# A nanobody against a DUF7683 protein, one side chain at a time

The surface this nanobody covered was a patch of beta strands and loops, with helical residues alongside. It belonged to our target, a DUF7683 domain-containing protein from Enterobacterales.

Target sequence: MTIAYTIDVYSKVDEALLLEIEIPENKLSDVAEIMGWSEEDKKEFSLGIGVYNINESQAIKLESLLCKKFYSSDNSLQMSGGSV

Starting nanobody: EVQLVESGGGVVQPGGSLRLSCAASGFTLSNYILYWYRQAAGIERELIASISSKGRARYVDSVKGRFTISRDNSENTMYLQMNSLRAEDTGLYYCAALEIEPGDDSGDEGIDYWGQGTLVTVSS

Predicted starting complex, target first:
């Protein structure tokens, strides 16, 4: 069983899921640092359980890490895992 | 050839139920966000539900508690269970798919695939 990790971009206007952006496995440790996760959060994320809100400061750092632009004040961002 | 094909539309009385299906051919749904949209006569197409590649569902307020979106990747099909149907639910129902983006590449804008629509009529 494989767990996929994504940044999920939701519209604040109609709650639509606008994008899912896959996080490469080799960047997950850097993601954990940016998110400031506790050991419990890291454990939950590694099991594909947790859903974590991403604030503006974290979003900017994640854009730099992933070399992608996805932040907008009109959208809310979450990070999640799940079985694929 | 790539296509999405909706089915399950029909005529039903208020308070009734219908189950719509959206079957994909030519590609697999597993890496896609899936959506149901509907369009009433003279109105712009509106989003009513979405389901993430991992199965997390979202709904607009007008259908919450009445409609359930689901996906079955082994059947390469998405479903919409519609309960407690009302006259205002009448319209053409479209499925749509958007591929998830790789973390090391640029993203696309807009829906990748649309179905042709299936008609739902709720009449007393």
């Amino acid at each position: 069983m494989t767990i996929a990790y994504t940044i999920d971009v939701y519209s604040k206007v109609d709650e639509a899921l606008l994008l899912e952006i896959e996080i490469p496995e080799n960047k997950l440790s850097d993601v954990a640092e940016i998110m400031g996760w506790s050991e419990e959060d890291k454990k939950e994320f590694s099991l594909g359980i947790g859903v974590y809100n991403i604030n503006e400061s974290q979003a900017i750092k994640l854009e730099s890490l992933l070399c992608k632009k996805f932040y907008s004040s009109d959208n809310s961002l979450q990070m999640s895992g799940g079985s694929v | 050839e790539v296509q999405l094909v909706e089915s399950g539309g029909g005529v039903v009385q208020p308070g009734g139920s219908l189950r719509l299906s959206c079957a994909a051919s030519g590609f697999t749904l597993s890496n896609y966000i899936l959506y149901w949209y509907r369009q009433a006569a003279g109105i712009e197409r509106e989003l009513i539900a979405s389901i993430s590649s991992k199965g997390r569902a979202r709904y607009v307020d007008s259908v919450k508690g009445r409609f359930t979106i689901s996906r079955d990747n082994s059947e390469n099909t998405m479903y919409l269970q519609m309960n407690s149907l009302r006259a205002e639910d009448t319209g053409l129902y479209y499925c749509a798919a958007l591929e998830i983006e790789p973390g090391d590449d640029s993203g696309d804008e807009g829906i990748d695939y649309w179905g042709q629509g299936t008609l739902v009529t709720v009449s007393s």

Every structure and binding outcome here was predicted by computer, and none was measured. Residues are numbered sequentially along each chain, without an antibody numbering scheme. Each trial made one change to the running best, which at first was the starting nanobody.

## Trial 1: K54R

K54R against the running best, in predicted binding: advantage to the running best. This CDR2 change kept the positive charge but spread it over a larger group. Neither nanobody could be placed reliably on the target, so contacts offered no explanation.

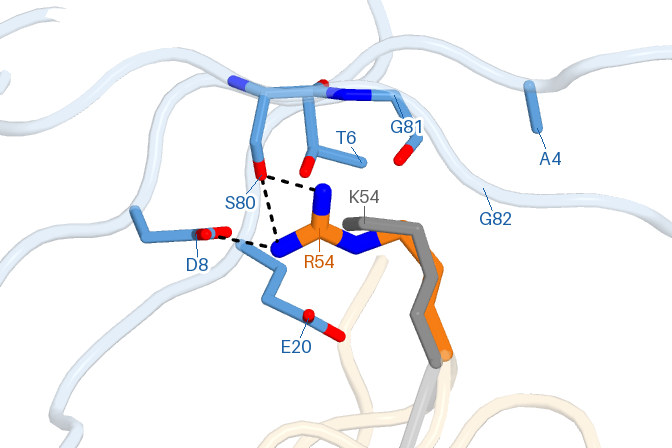
K54R near target D8, E20 and S80, with the old side chain gray, the new one orange and target residues blue. In every panel, a dashed line is a polar contact in that particular model; a bond that most other predictions lack is treated as absent in the text.

## Trial 2: I33W

The predicted affinity for I33W was essentially unaltered. A large aromatic replaced a compact, branched side chain in CDR1, yet the binder's position remained uncertain. I33 stayed.

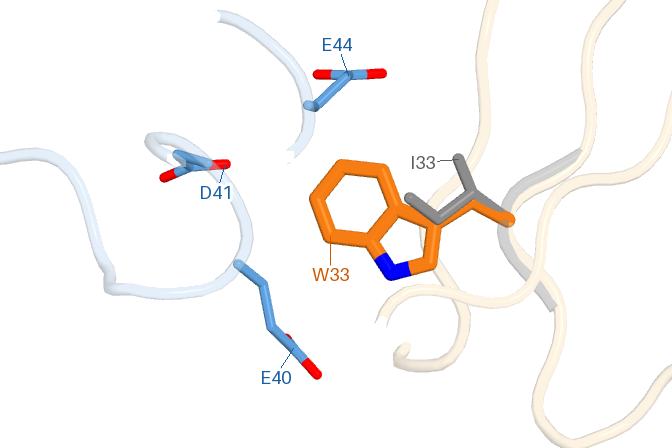
I33W near target E40, D41 and E44, with the old binder laid onto the new pose.

## Trial 3: S52K

Introducing S52K gave a decline in predicted binding. A small hydroxyl side chain in CDR2 became long and charged, but without a dependable pose we could not tell whether size or charge mattered.

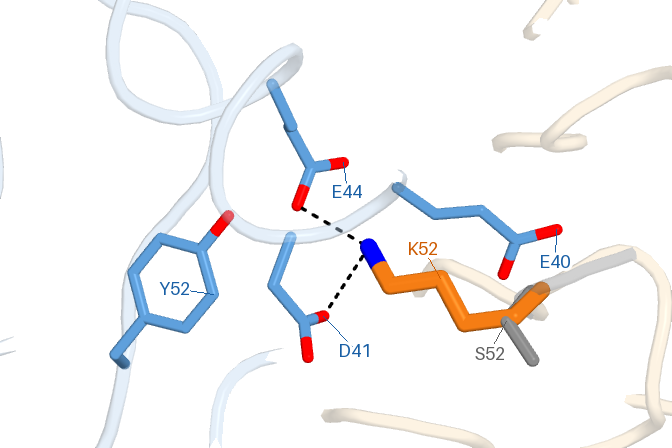
S52K near target E40, D41, E44 and Y52, with the old binder laid onto the new pose.

## Trial 4: R58N

Modeling suggested that, upon R58N, the binder retained its affinity. The change shortened a CDR2 side chain and removed its charge. Placement was still unresolved, and R58 was kept.

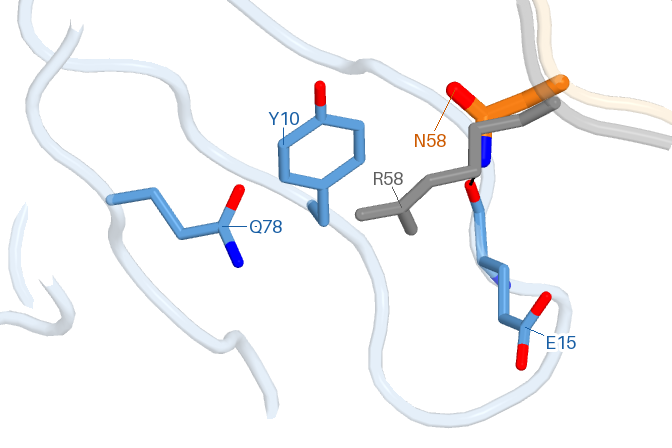
R58N beside target Y10, E15 and Q78.

## Trial 5: S53E

Between S53E and the running best, the predicted advantage went to the running best. This time CDR2 gained a negative charge, and again neither version had trustworthy contacts to compare.

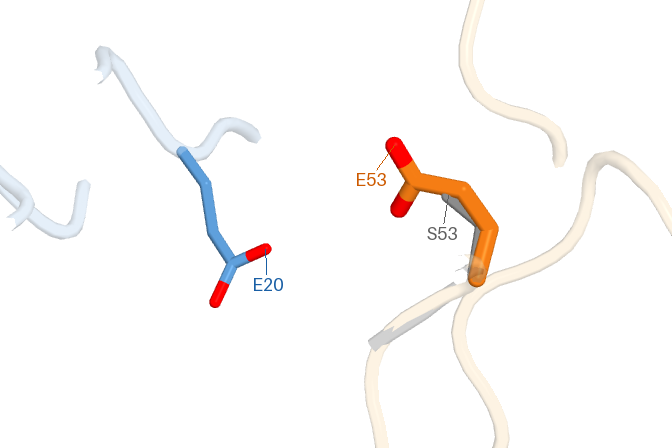
S53E beside target E20, with the old binder laid onto the new pose.

## Trial 6: G103Y

The predicted affinity for G103Y was improved, and this variant became the running best. Now the nanobody had a definable position, with its new CDR3 tyrosine grazing target E22. So faint a contact hardly explained the gain. Replacing a flexible glycine may also have narrowed the shapes available to the loop.

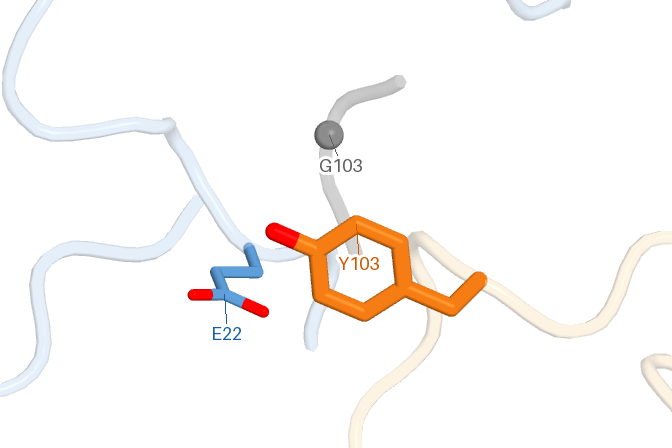
G103Y beside target E22, with the old binder laid onto the new pose.

## Trial 7: S106P

Adding S106P brought an improvement in predicted binding, and it was carried forward with G103Y. The CDR3 serine had made no consistent contact, and proline only brushed target K68. Nearby, however, binder Y103 now rested against target K27. Proline restricts the backbone, so it plausibly helped by positioning the loop and its tyrosine.

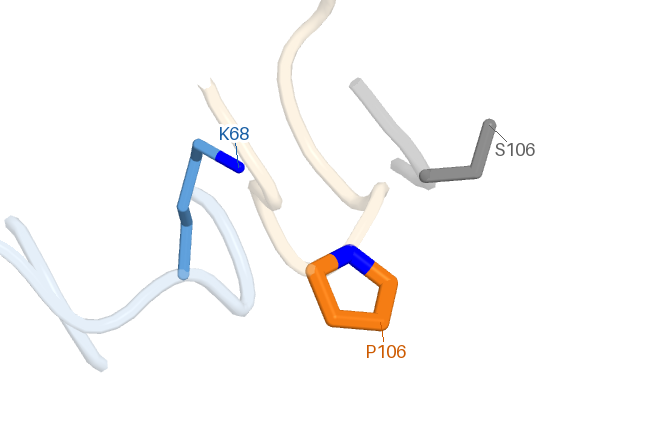
S106P beside target K68, with the old binder laid onto the new pose.

## Trial 8: P102W

Modeling suggested that, upon P102W, the binder gained affinity, so this change joined the running best. The CDR3 proline had only skimmed target E22 and K68. Tryptophan lay against E22, and its backbone hydrogen-bonded to K68.

The neighbors adjusted too. Binder E101 gained contact with target I21, Y103 traded packing against target E22 for a backbone hydrogen bond to it, and I100 lost its packing against target T6 and E22. The benefit may have come from reseating the loop as well as from the larger ring.

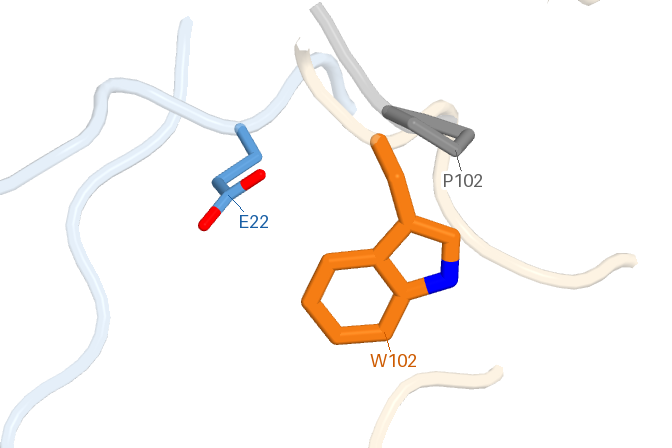
P102W beside target E22.

## Trial 9: K54R

K54R against the updated running best, in predicted binding: advantage to the running best. Here we could see what the CDR2 lysine did. It formed salt bridges with target D8 and E20, hydrogen-bonded to T6 and S80, and lay along S80, G81 and G82. Arginine kept only the contact with the glycines. Positive charge alone was apparently insufficient, perhaps because the broad guanidinium group fitted these partners less well than lysine's compact tip.

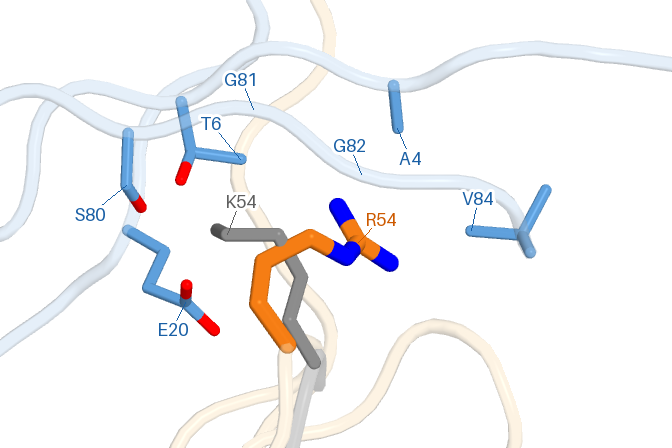
K54R among target T6, E20, S80, G81 and G82.

## Trial 10: K54Y

The predicted affinity for K54Y was severely compromised, and the binder could no longer be placed with confidence. A rigid, neutral ring cannot make lysine's salt bridges to target D8 and E20. Together with the arginine result, this suggested that the site needed both charge and shape.

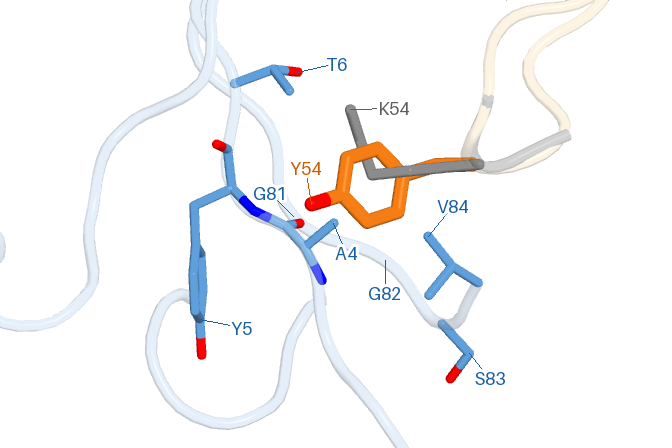
K54Y near target T6, G81 and G82, with the variant laid onto the earlier design's pose.

## Trial 11: R58N

Introducing R58N at this stage produced no real shift in predicted binding. Arginine had leaned on target Y10, whereas asparagine hydrogen-bonded to the backbone of target E15. One contact may have compensated for the other. The running best kept R58.

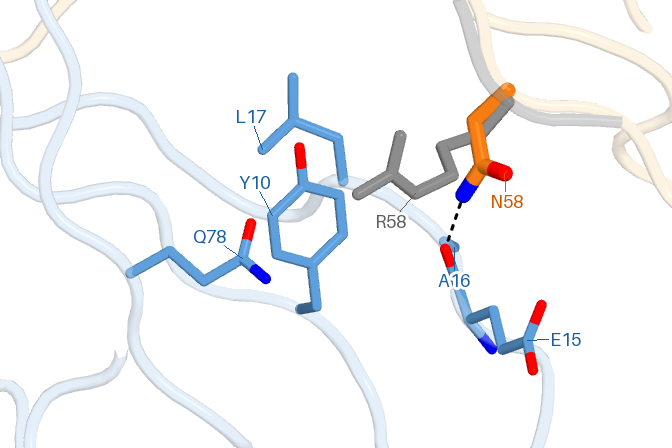
R58N among target Y10, E15, A16, L17 and Q78.

## Trial 12: I33Y

Modeling suggested that, upon I33Y, the binder lost much of its affinity. The CDR1 isoleucine had nestled against target L17, L19 and E20. Tyrosine met T6, E20 and E22 and hydrogen-bonded to E20, but the nanobody now sat differently. The ring was probably a poor fit for the original arrangement. Tryptophan's earlier tie had come in a binder with no settled pose to disrupt.

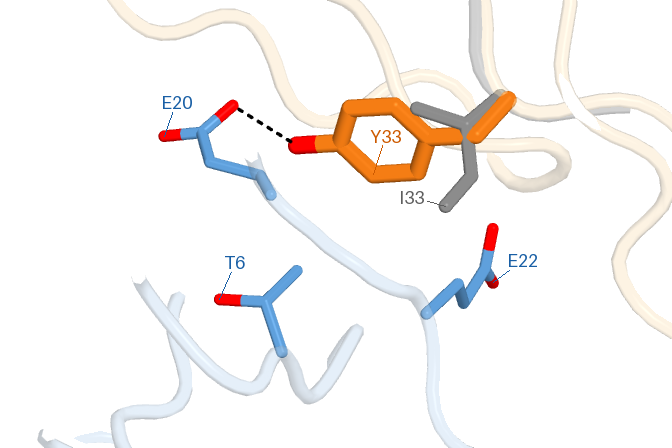
I33Y near target T6, E20 and E22, with the old binder laid onto the new pose.

## Trial 13: Y35F

Set against Y35F, the running best had the advantage in predicted binding. The CDR1 tyrosine had hydrogen-bonded to the backbone of target L17, a residue that phenylalanine scarcely reached. Because the side chains differ only by a hydroxyl, that bond was the likely source of tyrosine's edge.

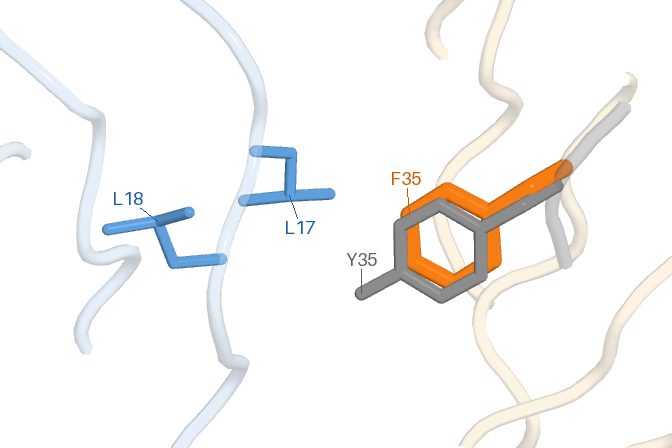
Y35F beside target L17 and L18.

## Trial 14: S53K

For S53K, predicted affinity was badly compromised. The CDR2 serine had held target E20 with hydrogen bonds from both its backbone and its hydroxyl, and with lysine no reliable pose remained. A positive charge might seem a natural partner for glutamate, but this spot appeared to need a small hydrogen-bond donor. The earlier decline with S53E fitted that reading.

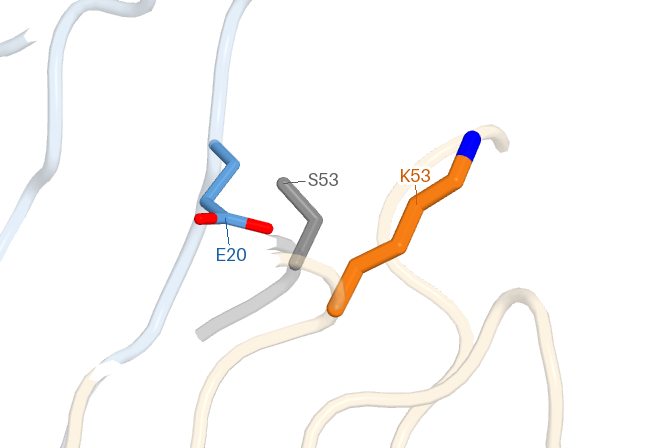
S53K beside target E20.

## Trial 15: R56K

With R56K, what we got was a steep decline in predicted binding. The CDR2 arginine had rested on target V51 and hydrogen-bonded to the backbone of G81. Lysine bonded to target S80 instead, and over in CDR3, binder E101 lost its packing against target K68. Preserving the charge did not preserve the contacts, and the disturbance may have spread across the interface.

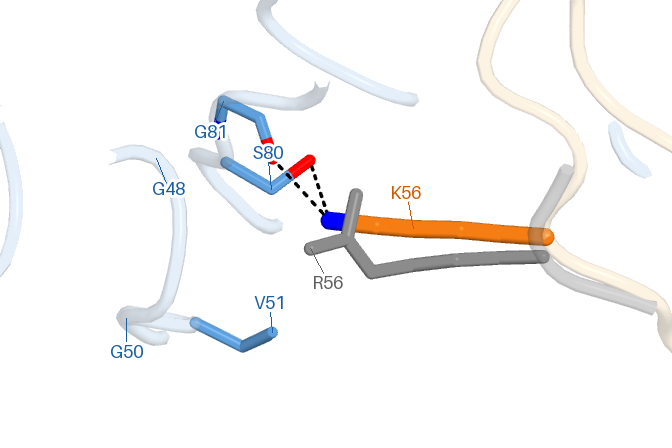
R56K near target V51, S80 and G81.

## Trial 16: I33K

Modeling indicated that I33K cost the binder a great deal of affinity. Isoleucine's contacts with target L17, L19 and E20 gave way to an uncertain placement. Although E20 offered an opposite charge, burying lysine beside the leucines was probably costly.

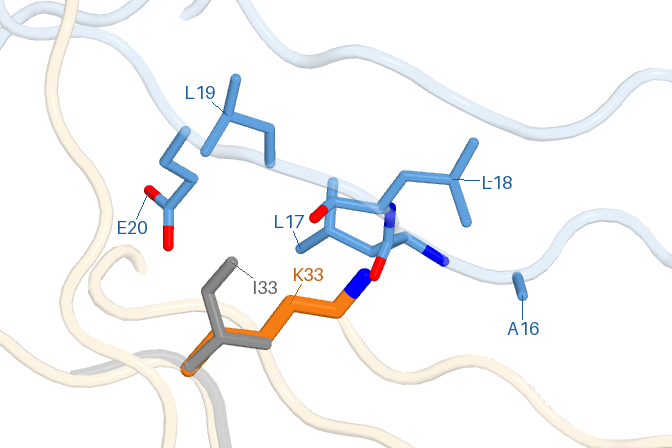
I33K near target L17, L19 and E20, with the variant laid onto the earlier design's pose.

## Trial 17: Y35M

Y35M against the running best, in predicted binding: a large advantage to the running best. Methionine lost the hydrogen bond to the target's L17 backbone and found no lasting contact of its own. Since phenylalanine had cost less, the ring seemed to contribute something beyond carrying the hydroxyl.

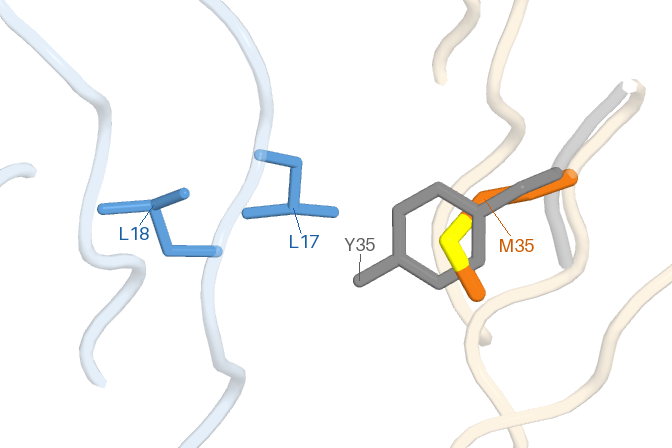
Y35M beside target L17 and L18.

## Trial 18: E101R

The predicted affinity for E101R was compromised. This CDR3 position kept its backbone-to-backbone hydrogen bonds with target E20 and E22. But glutamate's salt bridge to target K68 and its packing against I21 and K68 disappeared, and arginine lay against L19 instead.

Binder W102 and Y103 also lost their backbone hydrogen bonds to target K68 and E22, respectively. New packing, of binder I100 against target T6 and E22 and of W102 against target P24, did not make up the difference. Reversing the charge beside K68 plausibly unsettled the loop.

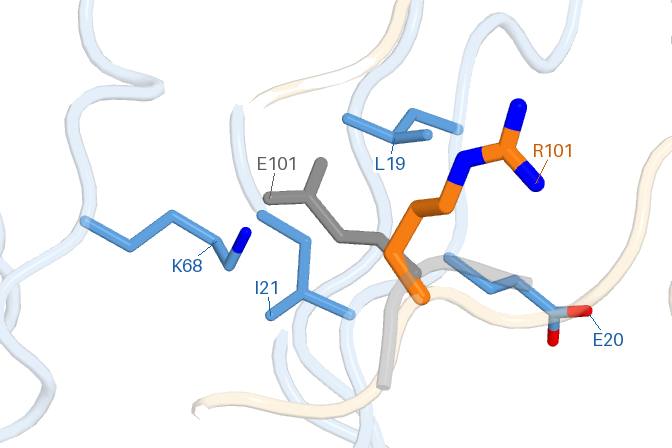
E101R among target L19, E20, I21 and K68.

## Trial 19: R56N

Introducing R56N left predicted binding about where it was, and R56 stayed. Asparagine gave up the contacts with target V51 and G81 and only grazed Y10 and S80. Meanwhile, binder R58 gained packing against target E15 and a hydrogen bond to Q78, which may have compensated. Position 56 therefore seemed to need neither length nor charge, and the contacts did not fully explain why lysine had fared so poorly.

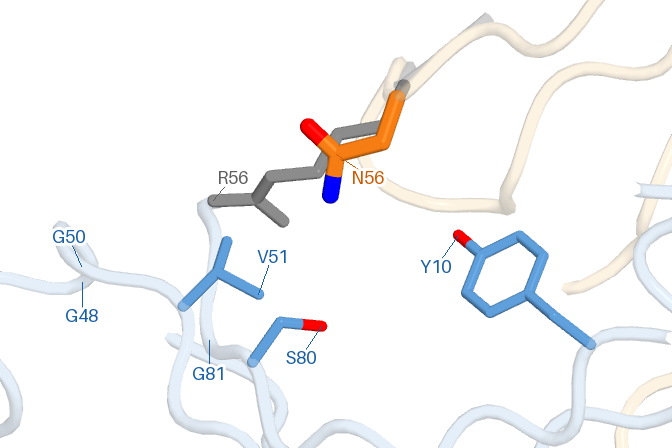
R56N near target Y10, V51, S80 and G81.

## What the target wanted

The best design overall was G103Y/S106P/P102W, which was predicted to bind far better than the start. Its interface was modeled with moderate confidence.

Final sequence: EVQLVESGGGVVQPGGSLRLSCAASGFTLSNYILYWYRQAAGIERELIASISSKGRARYVDSVKGRFTISRDNSENTMYLQMNSLRAEDTGLYYCAALEIEWYDDPGDEGIDYWGQGTLVTVSS

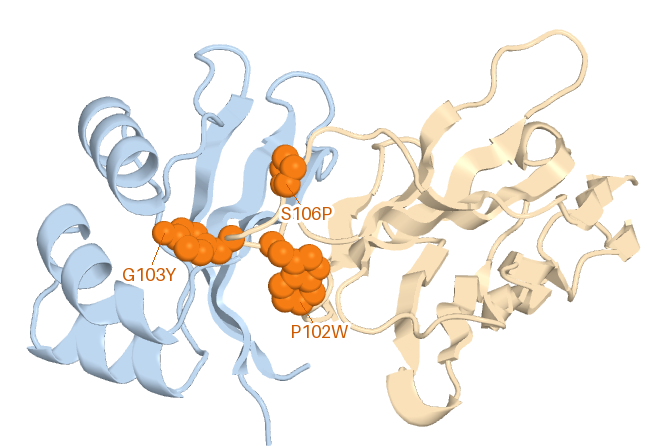
The whole final complex, with the target pale blue, the binder pale orange and the side chains changed by G103Y/S106P/P102W as orange spheres.

The predictions favored a CDR3 whose backbone paired with the target strand at E20 and E22, with an acidic side chain at binder position 101 facing target K68. They favored aromatics next to it, W102 against target E22 and Y103 against target P24, K27 and L66, followed by a proline at 106 that probably shaped the loop.

In the other loops, they favored a close fit around the target's acids and leucines. That meant lysine at binder position 54 between target D8 and E20, and a small hydroxyl side chain at 53 for E20. It also meant a compact hydrophobic residue at 33 against target L17 and L19, and tyrosine at 35 to reach the L17 backbone. Binder positions 56 and 58 each tolerated asparagine.

The predictions argued against tyrosine or lysine at 33, long charged residues at 53, an aromatic at 54, methionine at 35 and charge reversal at 101. Even the conservative-looking K54R, Y35F and R56K lowered predicted binding, so on this surface the favored side chain was usually one whose shape, as well as its chemistry, matched its partners.